Fitting a Minibinder to an Anti-Sigma F Factor Antagonist

An exposed isoleucine, set among helical glycines and bordered by arginines and lysines, marks a site on the anti-sigma F factor antagonist from Eubacteriales. An 88-residue minibinder meets this surface with two helices and their adjoining loops. All structures and binding outcomes described here come from computation, not measurement.

Target sequence: MQLKFNVEDGCLIVEMHGELDHHSAEGVRIKVDNKIEELGVNKLIFDFTGVNFMDSSGIGVIIGRYKKLKDYDGKVAVVNLKPQIKKIFELSGLFKILNEYKTVQEALLSL

Starting binder: GMTLKEILKEFKEDLKYAMEENAYEIKEKSEYEVEIYVGDHIFRVVFHKEGDYVKVSLSVLGGSPKDVEVYMILITSAYLKYEGYFLD

Co-folded model of the target and the binder:
Amino acid sequence: MQLKFNVEDGCLIVEMHGELDHHSAEGVRIKVDNKIEELGVNKLIFDFTGVNFMDSSGIGVIIGRYKKLKDYDGKVAVVNLKPQIKKIFELSGLFKILNEYKTVQEALLSL
Amino acid sequence: GMTLKEILKEFKEDLKYAMEENAYEIKEKSEYEVEIYVGDHIFRVVFHKEGDYVKVSLSVLGGSPKDVEVYMILITSAYLKYEGYFLD
Repeated sequence: MQLKFNVEDGCLIVEMHGELDHHSAEGVRIKVDNKIEELGVNKLIFDFTGVNFMDSSGIGVIIGRYKKLKDYDGKVAVVNLKPQIKKIFELSGLFKILNEYKTVQEALLSL
Repeated sequence: GMTLKEILKEFKEDLKYAMEENAYEIKEKSEYEVEIYVGDHIFRVVFHKEGDYVKVSLSVLGGSPKDVEVYMILITSAYLKYEGYFLD
């Protein structure tokens, strides 16, 4: 799993490339948490452009950041979901607590 | 394919990964039913056969409304791939 970090309008954008599973989850958590703390942001966009596979570990990563940022009136969004990943979000109920947008730009305008 | 007992075993492993950042307990009530304790919440998960396919039931047995949706999402993610699974 490779991560690229960008900051725009006080929002941390995490571009992900690889599989979001139990092999990658710990590394993603540590790196994202360090960046949140370093920057002091409370808005987070997960960009799934490079993600074709996600398991329950991946759900855990997203939920963990949602809970962390909720304490600071923060927001979490996901963008660029491929159909198979979007189905996991739908069936697990993730869209009850966070928003999907088609692009990073749409998410930035709405958060 | 897998048996219900094997599916329960795999679910427990997937739940461990989903709940990595949460302290929880799991208690087996039968070969096909578990209770999950996280925070002040108690959840019941039941794996059963509907014809040749797996059906999974998730219910809330107790706890405050705080974070209940978060924990239900985590638990669902751990069994989602087994819902409707064809049994041997």

That isoleucine is the target's I63. Mutations are always in the binder, and each trial is compared with the baseline, the best design so far.

Trial 1 makes D14L, Y17Q and E21W, and predicted binding is much weaker. In the first helix, L14 keeps the backbone hydrogen bond to target S56, and Q17 still touches target H22. The loop residue W21 lies against target R29 but cannot form the glutamate's salt bridge to target R65, a plausible source of the loss.

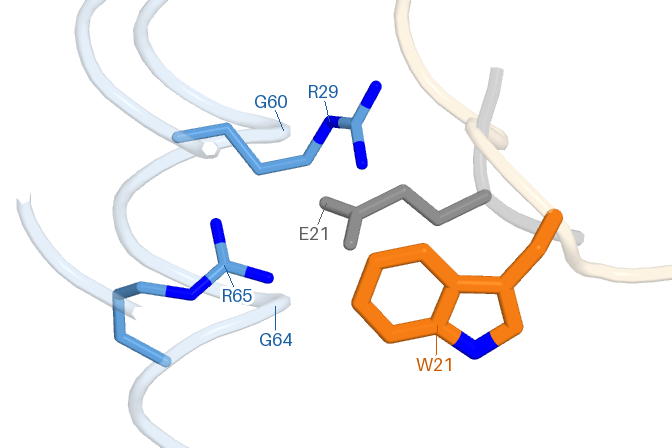
E21W, with the old side chain gray, the new one orange, and target R29, G60, G64 and R65 blue. Each close-up shows one of several predicted models, with close polar atoms joined by dashes; the discussion ignores those that don't recur across predictions.

Trial 2, with E20F, E21M and V70L, ranks lower. F20 spreads over target A25, R29, G60 and V61, while L70 adds contact with target I63 and I97. However, the loop gives up its salt bridges to target R29 and R65, and the extra nonpolar contact apparently does not repay them.

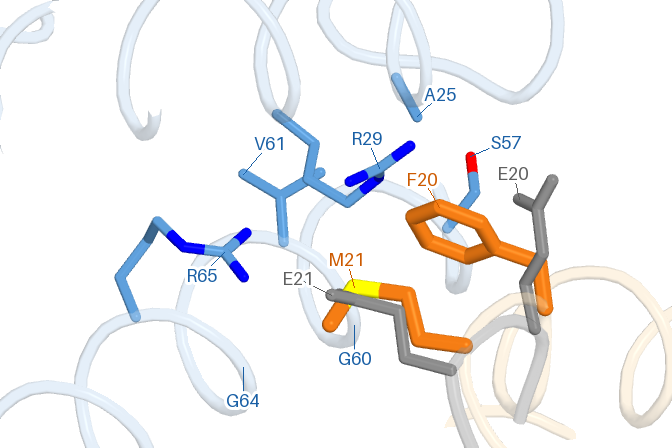
E20F and E21M near target A25, R29, V61, G64 and R65.

Trial 3 pairs Y71E with I73A and leaves predicted binding about the same. Position 71 loses its hydrogen bond to target K67. The alanine keeps only target S92 from a patch that also included I63, G93, L94 and I97. New contacts from binder V70 to target I97 and binder L80 to target I88 may compensate. Neither mutation is kept.

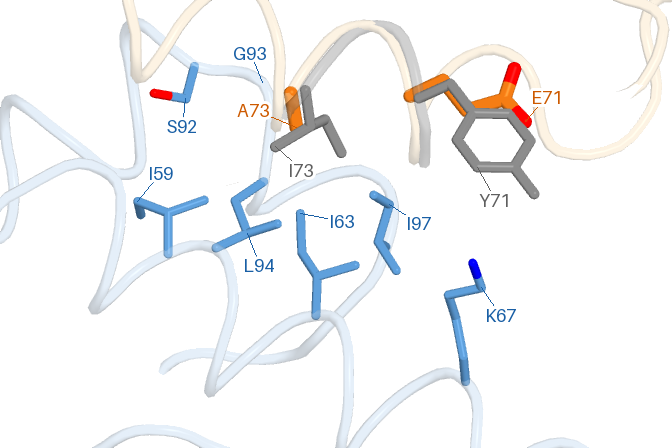
I73A and Y71E with target I63, K67, S92, L94 and I97.

In trial 4, E20D and E69K are predicted to impair binding greatly. The shorter D20 retains the salt bridge to target R29 but no longer packs against it, and position 69 shifts from target K96 to I97. A lysine may be unwelcome along this positively charged edge, though the two effects cannot be separated.

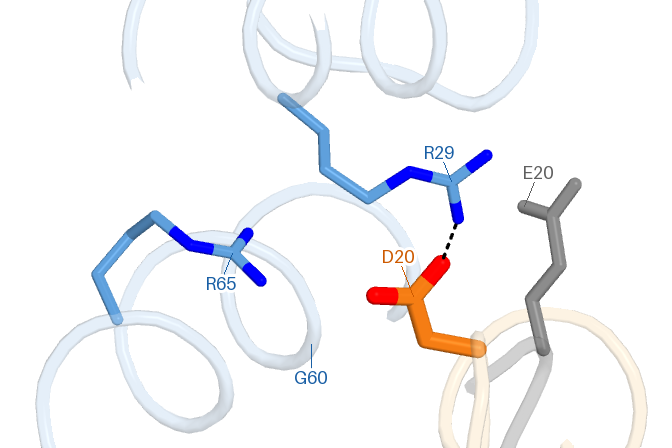
E20D beside target R29, G60 and R65.

Trial 5 introduces Y17F and L80R, and the design is far less likely to bind, by the model. F17 preserves the contacts with target H22 and S57. R80 trades target L91 for I88, and binder V70 leaves target K67. Placing a charge against hydrophobic side chains is the likelier cost.

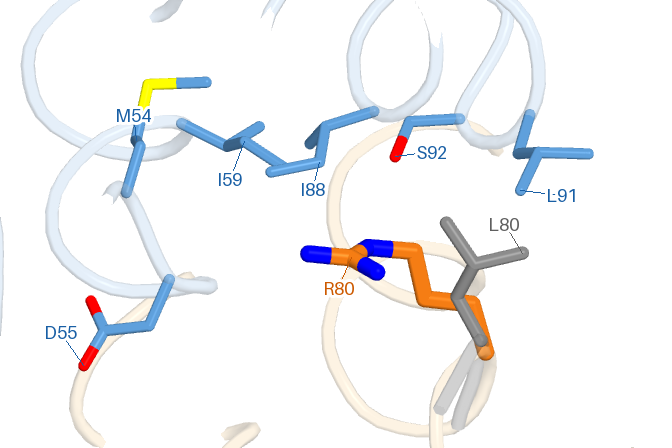
L80R among target M54, D55, I59, I88 and L91.

Trial 6 makes V54A and L80F, and predicted binding is stronger. Position 54 lies in a strand and makes no lasting target contact with either side chain. On the second helix, L80 reached only target L91, whereas F80 covers I88, L91 and S92. The broad ring probably fills this largely nonpolar patch better, although it is not tested alone. Both mutations enter the baseline.

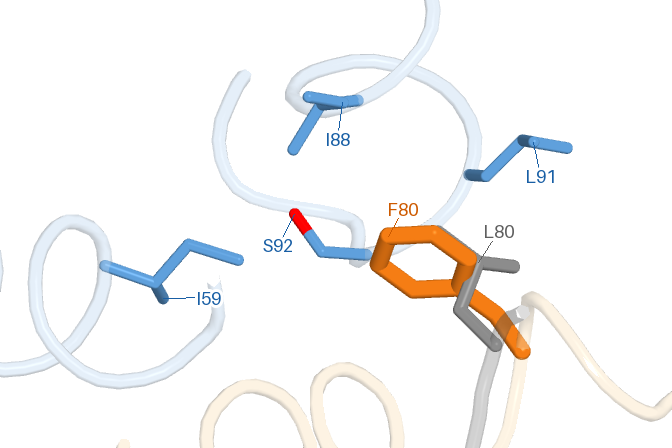
L80F with target I59, I88, L91 and S92.

Trial 7, combining A18V and Y79F, ranks far lower. Position 79 stays out of steady contact. V18 still rests on target S56, but binder D14 loses its backbone hydrogen bond to that serine. The branched valine may hold the first helix too far away, despite a new salt bridge from binder E20 to target R65.

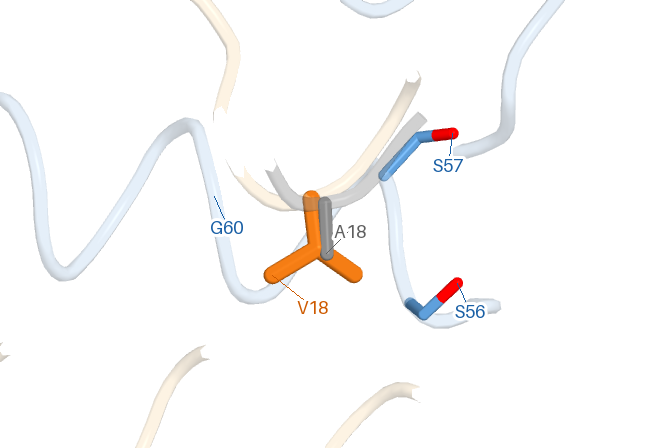
A18V near target S56, S57 and G60.

Trial 8 brings E20K, L74A and S77N, which are predicted to impair binding severely. The model cannot place this binder reliably, so its contacts are unknown. In the baseline, E20 pairs with target R29, and both L74 and S77 touch target I59. Charge reversal at 20 and crowding at 77 are possible causes.

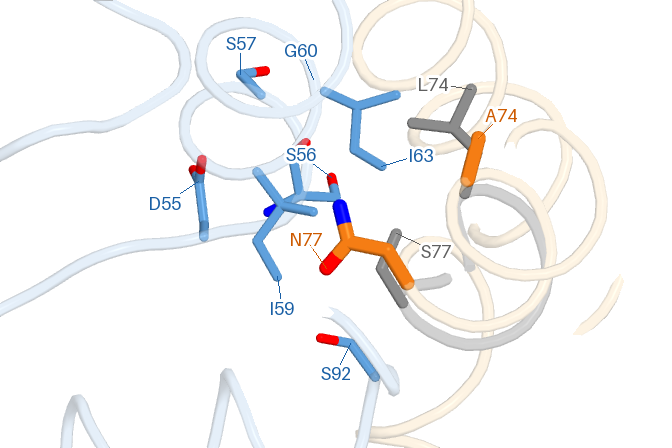
S77N and L74A with target S56, I59, G60 and I63.

With E21H, S77Q and F80V in trial 9, predicted binding is much weaker. Again no dependable bound arrangement emerges. The mutations remove the charge facing target R65, enlarge the serine against target I59 and shrink the side chain covering target I88, L91 and S92. Any of these could matter.

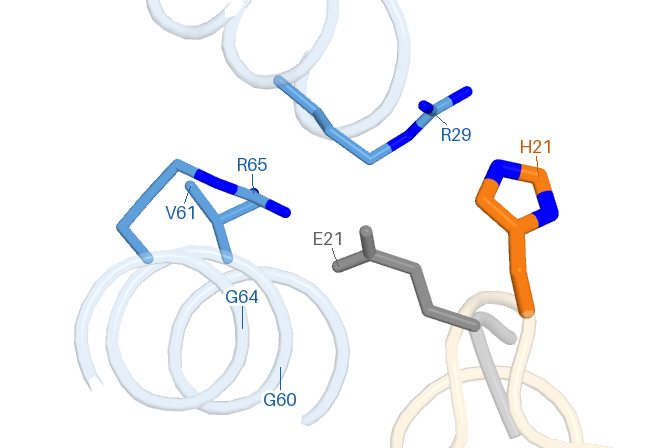
E21H beside target R29, G64 and R65.

Trial 10 tests E20D, E69H and I73M and ranks far lower. The binder's placement is uncertain, leaving only the old contacts as a guide. Histidine replaces a glutamate that formed a salt bridge with target K96, and flexible methionine replaces an isoleucine seated against target I63, L94 and I97. The acid facing target R29 also shortens.

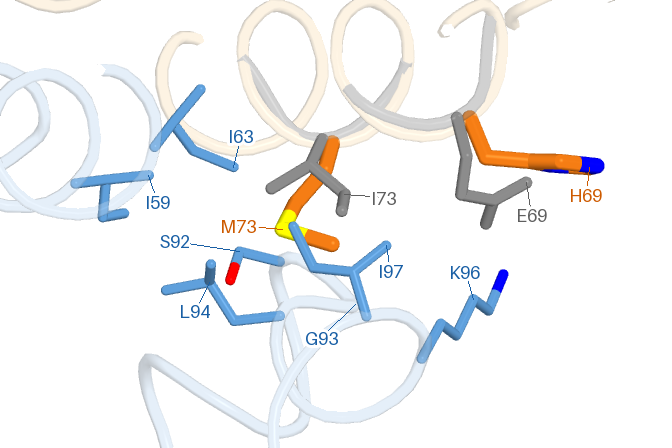
I73M and E69H laid onto the baseline's pose, near target I63, L94, K96 and I97.

Trial 11 combines Y17L, L74V and S77M, making binding far less likely, by the model. There is no trustworthy complex to inspect. As in trials 8 and 9, a larger residue replaces the serine against target I59, suggesting limited room there, though other mutations accompany it each time.

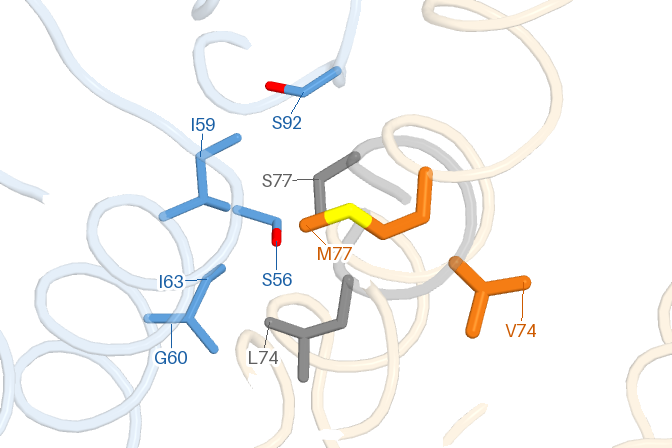
S77M and L74V laid onto the baseline's pose, near target S56, I59 and I63.

In trial 12, A18G and E21D give weaker predicted binding. G18 only grazes target S56, on which the alanine rested, and D21 loses the glutamate's contacts with target R29 and R65. Binder E20 switches its salt bridge from the first arginine to the second. Glycine may loosen the end of the helix and let the loop shift.

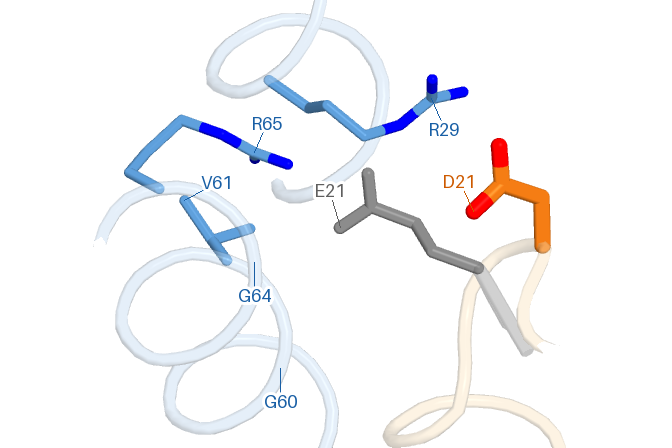
E21D with target R29, V61, G64 and R65.

Trial 13 makes Y17G and T76K, which are predicted to improve binding. G17 gives up the ring's packing against target H22 and S57. K76 touches target S92 as the threonine did, but brings a like charge near target K96. These contacts do not explain the gain. Both mutations are carried forward.

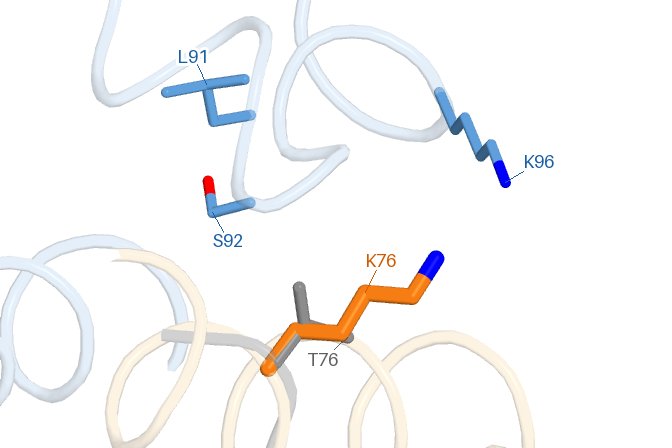
T76K beside target L91, S92 and K96.

Trial 14, with E21D, N22F and L74A, ranks higher. F22 packs against target I63 and K67, where the asparagine only brushed the lysine, while A74 largely withdraws from target I63. D21 touches target G64 and keeps the R65 salt bridge, without the glutamate's closeness to target D33. Binder D67 gains a salt bridge to target K67, though binder E20 and E69 lose theirs. The ring may take over the leucine's role in covering the isoleucine. E21D and L74A both appeared in lower-ranked designs, so context probably matters. All three join the baseline.

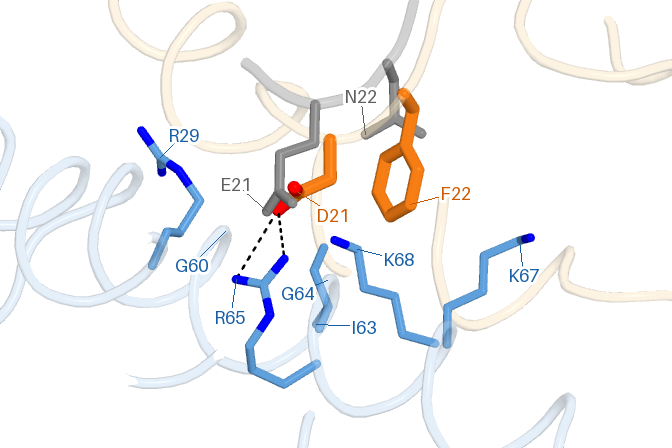
E21D and N22F among target I63, G64, R65 and K67.

Trial 15 introduces F22Q and D67N, and predicted binding is weaker. Q22 hydrogen bonds to target K67 but leaves I63, and neutral N67 loses the salt bridges to target K67 and K70. Binder E20 now pairs with target R29 and R65 as binder D21 disengages. The lost nonpolar cover and charge pairing seem to outweigh these replacements.

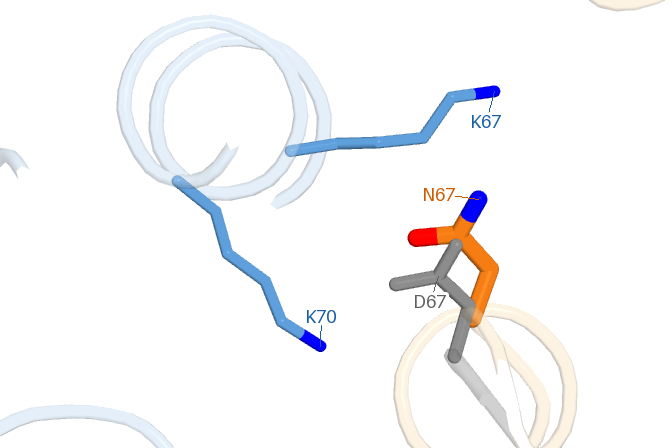
D67N with target K67 and K70.

In trial 16, D21K, E69D and K76N make the design far less likely to bind, by the model. The binder adopts a different pose, with D69 pairing with target K70 and N76 touching target I63. K21 has no stable partner, and repulsion from target R65 could contribute to the move.

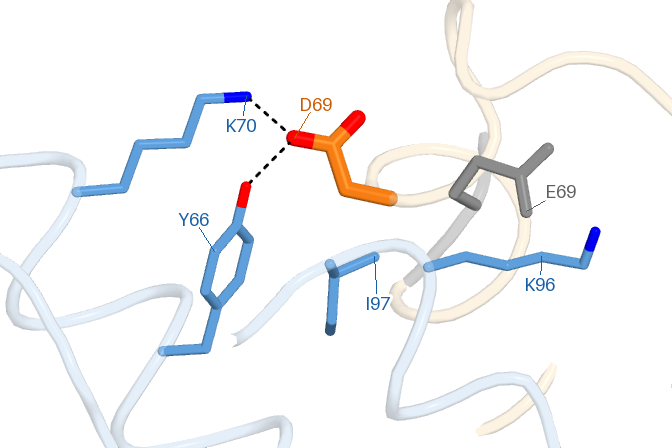
E69D near target Y66, K70, K96 and I97.

Trial 17, carrying E69R, A74M and F80M, ranks lower. R69 lies against target K96 and I97, M74 reaches target I63, and M80 touches the same residues as the ring did. Binder V70 loses target I63, and binder K76 trades packing on target S92 for a hydrogen bond to the L91 backbone. No clear cause stands out, although methionine may fit less snugly than phenylalanine.

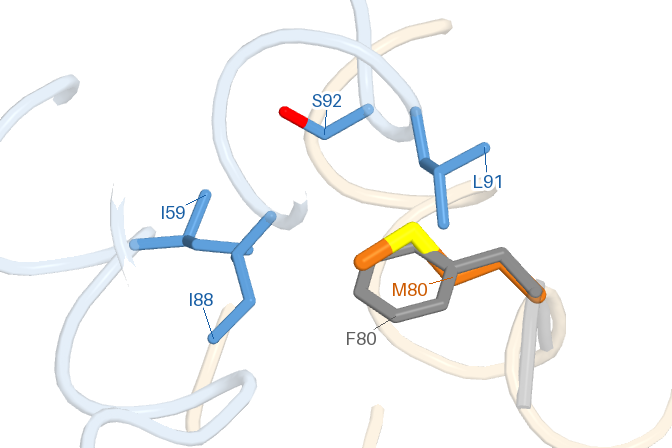
F80M with target I59, I88, L91 and S92.

Trial 18 makes F22D, E69Y and A78L, which are predicted to impair binding greatly. D22 forms a salt bridge with target K67 but leaves I63, and Y69 scarcely meets target K96. L78 presses on target S56 as binder A18 loses that contact, and binder D21 parts from target G64 and R65. Removing the ring and adding bulk near the serine may together unseat the loop.

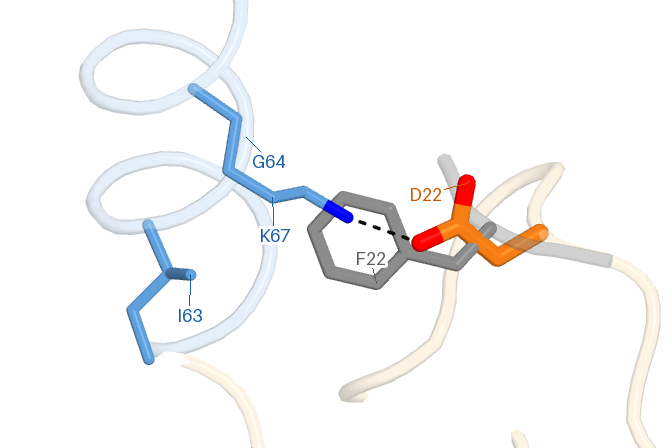
F22D beside target I63, G64 and K67.

The best design comes from trial 14. It carries Y17G, E21D, N22F, V54A, L74A, T76K and L80F, ranks far higher than the start, and has a confidently predicted interface.

Final binder: GMTLKEILKEFKEDLKGAMEDFAYEIKEKSEYEVEIYVGDHIFRVVFHKEGDYAKVSLSVLGGSPKDVEVYMIAIKSAYFKYEGYFLD

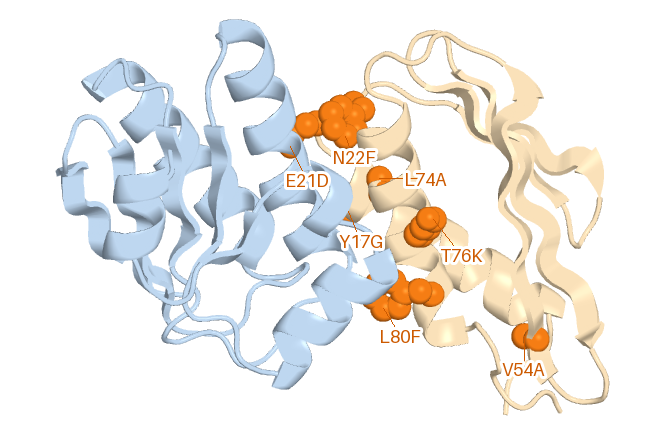
The final complex, with the target pale blue, the binder pale orange, and side chains that differ from the start as orange spheres.

The predictions favor a binder that covers this target's nonpolar patches and meets its basic rim with acids. Phenylalanine suits binder position 22, over target I63 and K67, and position 80, over target I88, L91 and S92. Binder V70 and I73 extend the packing, although alanine at 73 is tolerated alongside Y71E. Around the rim, binder E20 faces target R29, binder D21 pairs with target R65, and binder D67 pairs with target K67 and K70. Near target S56, the favored binder residues are small, A18 and S77, with a backbone hydrogen bond from binder D14.

The predictions disfavor removing or reversing those acidic charges, putting aspartate at 22 or arginine at 80, and adding bulk at 18, 77 or 78. Every design that replaces binder E69 also ranks lower, despite its faint final contact. Because the mutations always come in groups, these preferences are inferences from combinations.